The target was a DUF4440 domain-containing protein from the Terrabacteria group: MGGMTGPDRPAAEAPVSDHDRELILGAATDYIESWLDGDAERMARCLHPDLVKRSVDLTDDGPVVDTISRDDMVDATRAGRGRRYERPYDVDLFDAYGDIATVRVWSSVYMDYLHVGRFGDTWRLVNVLWQRRPGR

The starting binder was a 116-residue nanobody: QVQLQESGGGLVQAGGSLRLSCVASGRTSENDFFVWFRQAPGKERKFVAAIALDYTNYAESVKGRFTISRDNAKNTVHLQMNSLKPEDTAVYYCHSMEEFPFRRYWGKGTQVTVSS

Predicted complex (target, then binder):
């Protein structure tokens, strides 16, 4: 088994259907579009209640981590914080395995790494790690 | 850090008006976001109104009756509440969000009671 010399991870283990891939990308799209639109209800629908969003911020004393809850993100969306930013963005599904996925959202101001999880018939964001793009 | 202090609450008859103020002290920025929330006894906290630079938003239940405004020179956010109803009875909280880094602050709240 020349192609399986590393960890035992066959490509078909815990497969994710094309339908689920569409739902994963849809959740990531809901996240960025609701932010840009100030659509708090759409944002709330794509976020798991226990979502944690973290940024890594540089300070004079080195990098620190800030934490944003699901409710904080919904409140910021309702306040229209995202409406000032340019609309072009890219959504890229990096990997999907069983009930979890990793998605990158690359927008005008932010780089967002999303962890998306399956809950029944829906996929919702569970974690976000993000930072502001340089010079933006 | 930022500290928020609400004032202007009190007892008012239905149909009356109140003006709430939220004074921000410490480090602030004109780009900060301010939100009013309210919480009735035994109920979950609810969004009322938000203000940023050139954007305001209101809960449907208060549109046309409440107006949020900001006085940057005094670091103060106001909530003008007109045509008050008993359903508006709650503790009103001022909440601030810094733009970068993303920081959040809460006031201690001010009681608004609307008698029928």

The site centred on a helical stretch of the target from D72 to R84, where the small residues A76, A79 and G80 lay among aspartates and arginines. Neighbouring strands contributed D66, I68, W130 and R132. The binder's framework, CDR1 and CDR2 met the helical stretch, while its CDR3 also reached the strands. Numbering runs sequentially along each chain and follows no antibody scheme. All structures and binding effects described here were predicted by computation, not measured in a laboratory.

Each variant was made from the best design up to that point, called the parent sequence, and compared with it.

The first variant, R103Q, replaced a CDR3 arginine that formed a salt bridge with target D66. It came out about level in the prediction, and the parent sequence was kept. The glutamine had no steady partner, which suggested that this salt bridge was worth little. Charged pairs near solvent often barely repay the cost of shedding their water.

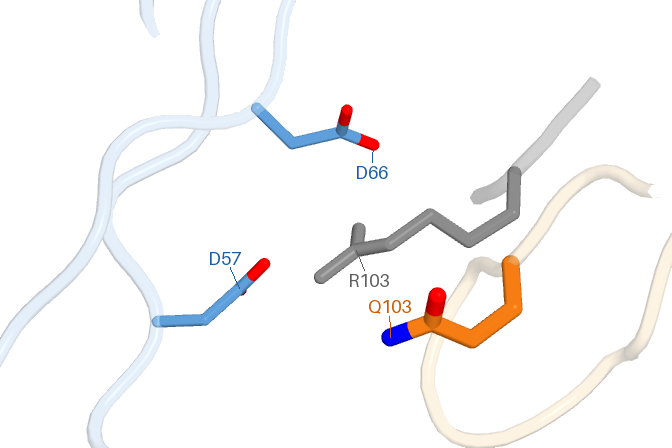
R103Q is shown near target D57 and D66, with the old side chain gray, the new one orange and target residues blue. Throughout, dashed lines are the polar contacts of just the one model drawn; the text follows the consensus of the predictions, so the two can differ.

E98Q/F102L changed two CDR3 residues: E98 grazed target R81, and F102 rested against target I68 and A76. The calculation had no real preference, so neither substitution was retained. Q98 made a backbone hydrogen bond to target R81, while L102 lay against target D66 instead. Both changes may have been harmless, or a gain may have offset a loss.

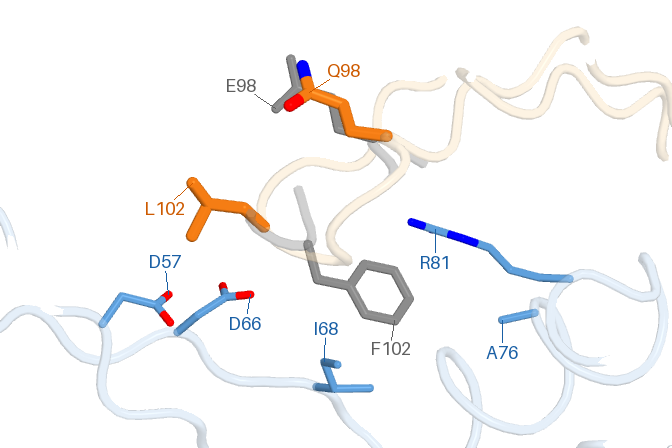
F102L and E98Q are shown with target D57, D66, I68, A76 and R81.

In CDR2, Y55N replaced a tyrosine that covered target A79, G80 and R83. This variant was disfavored by the calculation. It could not be placed on the target with confidence, so its contacts were uncertain. A glycine leaves the target backbone exposed to a flat ring, and a short polar amide was probably a poor cover for that surface.

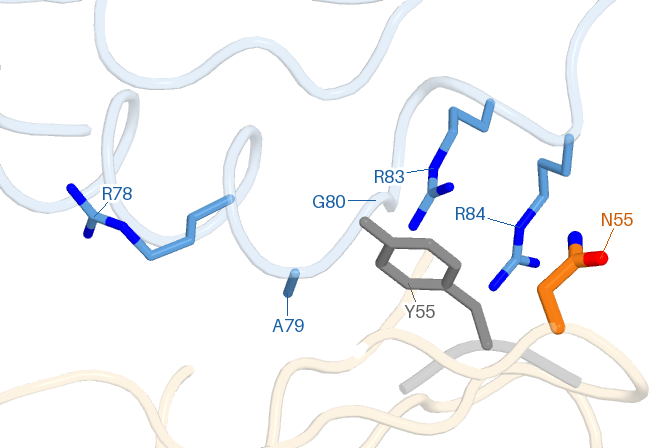
Y55N is shown beside target R78, A79, G80, R83 and R84.

Y55F/M97T removed the hydroxyl from the same tyrosine and shortened a CDR3 methionine that touched target D75 and A76. The pair came out ahead in the prediction and became the parent sequence. F55 stayed against target G80 and R83, and T97 now met target R81. The ring evidently held its place without the hydroxyl, although this comparison could not divide the credit between the substitutions.

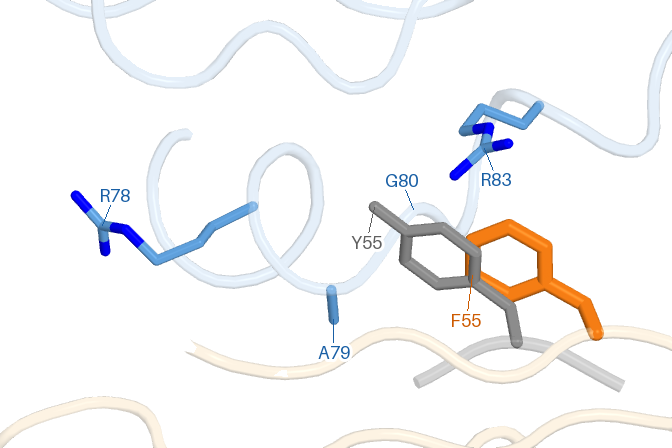
Y55F is shown with target R78, A79, G80 and R83.

F33Y/R103N altered a CDR1 ring lying on target A79, G80 and R81, along with the CDR3 arginine, which now only brushed target D66. The calculation strongly disfavored it, and no reliable binding arrangement emerged. Since R103 had been dispensable earlier, suspicion fell on the added hydroxyl, which may have lacked room or a partner. Neither substitution was examined alone, however.

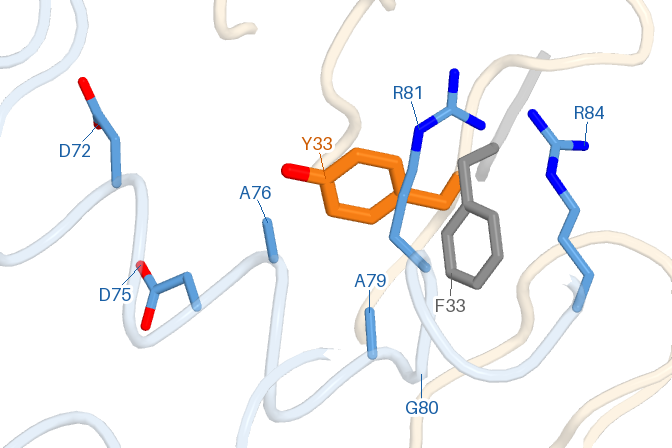
F33Y is shown with the target's helical stretch, including A79, G80 and R81.

L53V/F102L changed a CDR2 leucine at the edge of target R84 and revisited F102. In this parent, F102 touched target W35, I68, A76, R81 and W130, and its backbone hydrogen-bonded to target D66. The variant fell far behind in the prediction, and its position on the target was uncertain. Leucine may have been too small for this largely hydrophobic pocket. It had been tolerated alongside E98Q, when the ring it replaced was less enclosed, so either the context mattered or L53V contributed to the loss.

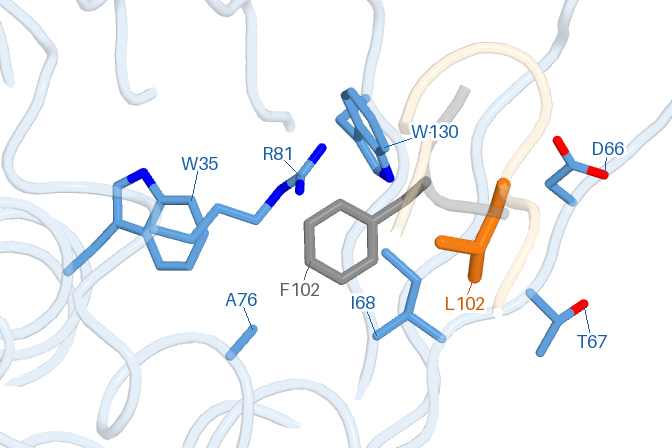
F102L is shown among target residues including W35, I68, A76, R81 and W130.

L53E/E99Y put a charge in place of the leucine near target R84 and removed one from CDR3. There, E99 had a salt bridge to target R132, a hydrogen bond to target Y85 and a backbone hydrogen bond to target R81. The prediction put this variant behind its parent. E53 found no lasting contact, and Y99 lay against target R81 without any of the glutamate's polar links. Binder E98 and F102 also lost their contacts with that arginine. A disturbed CDR3 was a plausible cause, though L53E could have shared the blame.

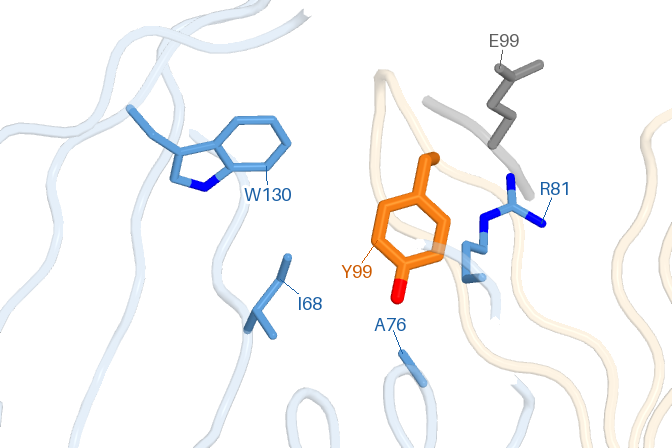
E99Y is shown with target I68, A76, R81 and W130, with the old binder laid onto the new pose.

A52Q lengthened a CDR2 alanine that scarcely reached target R84. It was favored by the calculation and carried forward. The glutamine settled against R84, and elsewhere binder R104 gained a salt bridge to target D66. The longer, neutral side chain probably helped by spanning a gap that a methyl group had left open.

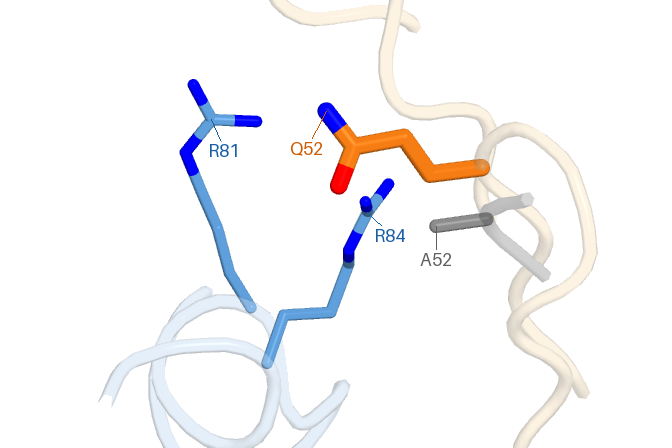
A52Q is shown beside target R81 and R84.

R104Q replaced a CDR3 arginine that formed salt bridges with target D66 and D72, hydrogen-bonded to the backbone of target T67 and lay along target I68 and D72. The prediction was essentially unchanged, and the parent sequence stood. Q104 hydrogen-bonded to target D72, while binder R103 took over the bridge to D66. The neighbouring arginine appeared to compensate for the missing charge.

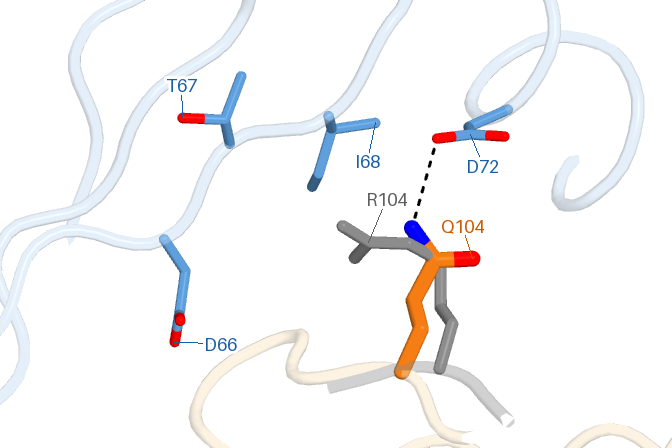
R104Q is shown with target D66, T67, I68 and D72.

R104L placed a hydrophobic side chain at that same position, between target D66 and D72. This variant came out behind in the prediction. Binder R103 again bridged to D66, but L104 could only rest against D72. The contrast with glutamine suggested that this target carboxylate needed a hydrogen-bond donor more than a positive charge.

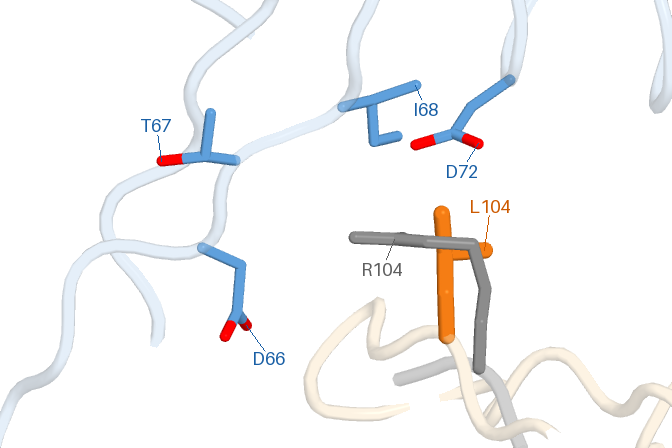
R104L is shown with target D66, T67, I68 and D72.

N57W replaced a CDR2 asparagine that hydrogen-bonded to target R83 and to the backbone of target R78 and A79. It was heavily disfavored by the calculation, which gave no dependable model of the complex. Bonds to a backbone demand precise distances and angles, and the bulky indole probably could neither reproduce them nor fit the space.

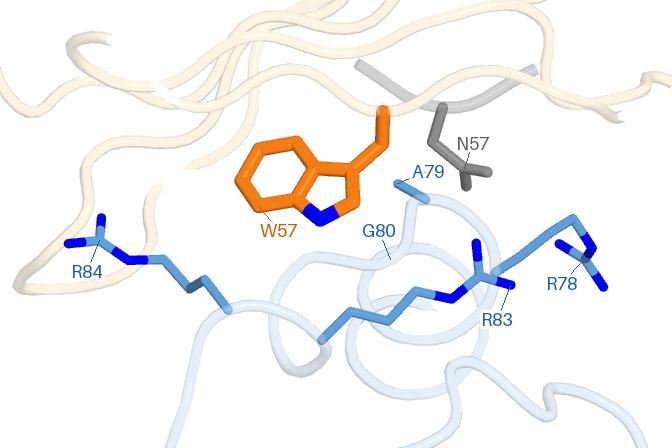
N57W is shown against target R78, A79, G80, R83 and R84.

F55Y/R104Q restored the hydroxyl to the ring on target G80 and R83, and again replaced the arginine bridging target D66 and D72. The calculation disfavored the pair. Y55 kept its packing and added hydrogen bonds to target R83 and the G80 backbone, while Q104 bonded to target D72. Because R104Q alone had been neutral in this same parent, the hydroxyl was the likelier cause. Its new bonds may not have repaid the cost of removing it from water.

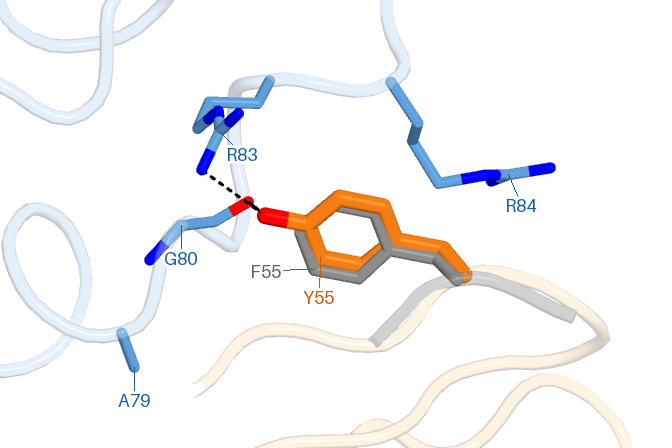
F55Y is shown with target A79, G80, R83 and R84.

F102W enlarged the CDR3 ring, which in this parent touched target I68, R81 and W130. It came out ahead in the prediction and joined the parent sequence. Tryptophan kept those partners and also reached target W35, M73 and A76. The larger ring most likely filled the hydrophobic pocket more completely.

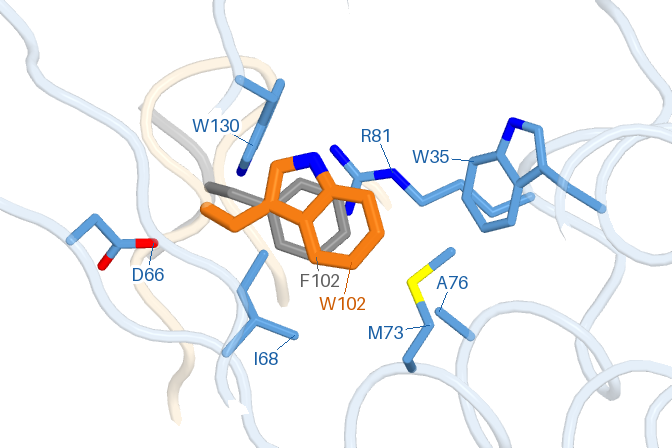
F102W is shown among target W35, D66, I68, M73, A76, R81 and W130.

Q52N/E99D shortened two side chains by one methylene each. Q52 in CDR2 lay against target R84 and hydrogen-bonded to it, whereas E99 in CDR3 now held only its backbone bond to target R81. The calculation favored the variant, and both substitutions were kept. N52 preserved the contacts with R84, and D99 added a salt bridge to target R132 while retaining the backbone bond. Binder F33, F37 and F100 also gained packing against target R84, D75 and S55, respectively. Shorter side chains may have allowed a closer fit, but their separate effects were unknown.

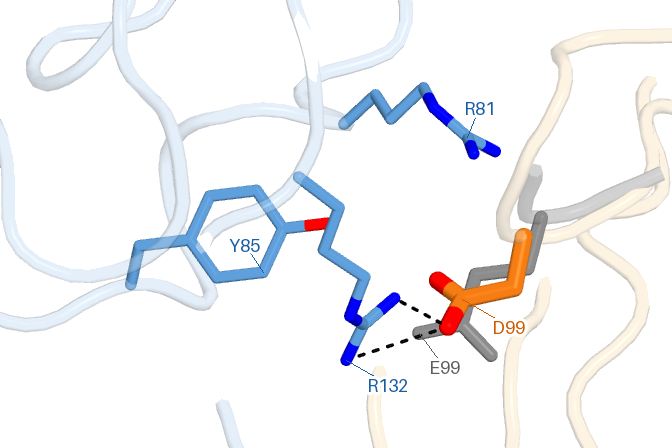
E99D is shown with target R81, Y85 and R132.

E98R/R104Q reversed the charge of a CDR3 residue whose backbone bonded to target R81, and exchanged the arginine engaging target D66, T67 and D72. This variant came out behind in the prediction. R98 only grazed R81, and Q104 hydrogen-bonded to D72. Binder D99 traded its backbone bond for salt bridges to target R81 and R84, and binder F100 lost contact with target S55 and W130. Given the earlier neutrality of R104Q, a positive charge beside target R81 may have unsettled the loop, although E98R was never tried alone.

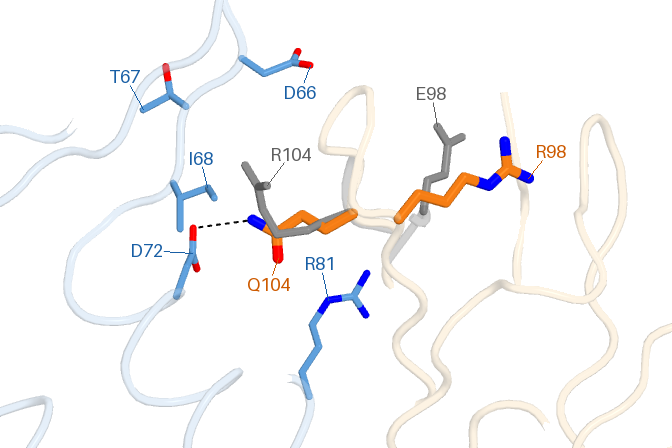
R104Q and E98R are shown with target D66, T67, I68, D72 and R81.

The best design overall carried A52N/Y55F/M97T/E99D/F102W and came out far ahead of the start in the prediction, with a confidently modelled interface. Its sequence was: QVQLQESGGGLVQAGGSLRLSCVASGRTSENDFFVWFRQAPGKERKFVAAINLDFTNYAESVKGRFTISRDNAKNTVHLQMNSLKPEDTAVYYCHSTEDFPWRRYWGKGTQVTVSS

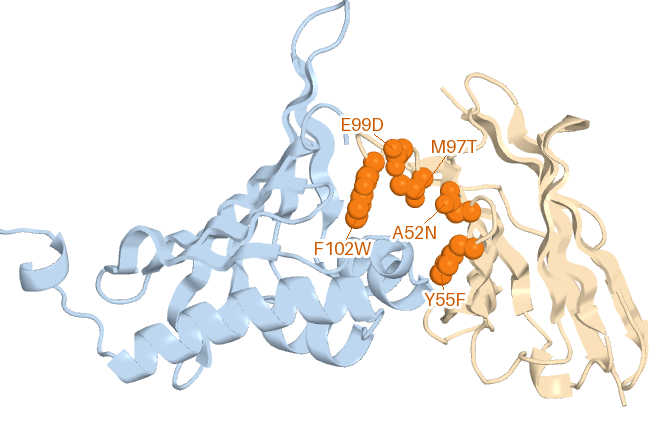
The final complex is shown with the target pale blue, the binder pale orange and the side chains that differ from the start as orange spheres.

Taken together, the predictions favored aromatic packing surrounded by well-placed polar groups. In CDR3 they preferred tryptophan at 102, in the pocket lined by target W35, I68, M73, A76 and W130, with binder F100 lying across the adjacent strands. Binder T97, E98 and D99 gathered around target R81, and the acid at 99 also reached target R132. Position 104 suited a hydrogen-bond donor for target D72, either arginine or glutamine, while the charge at 103 appeared dispensable in the starting design.

Along the helical stretch, the predictions favored phenylalanine at binder positions 33 and 55, asparagine at 57 for the target backbone, and an amide at 52 for target R84. Framework residues F37, R45 and F47 supported these by contacting target D75, R78 and A79. The clearest things to avoid were asparagine at 55, tryptophan at 57 and leucine at 104. Paired substitutions also argued, less directly, against tyrosine at 33, 55 or 99, arginine at 98, and a smaller side chain at 102 once its pocket was engaged.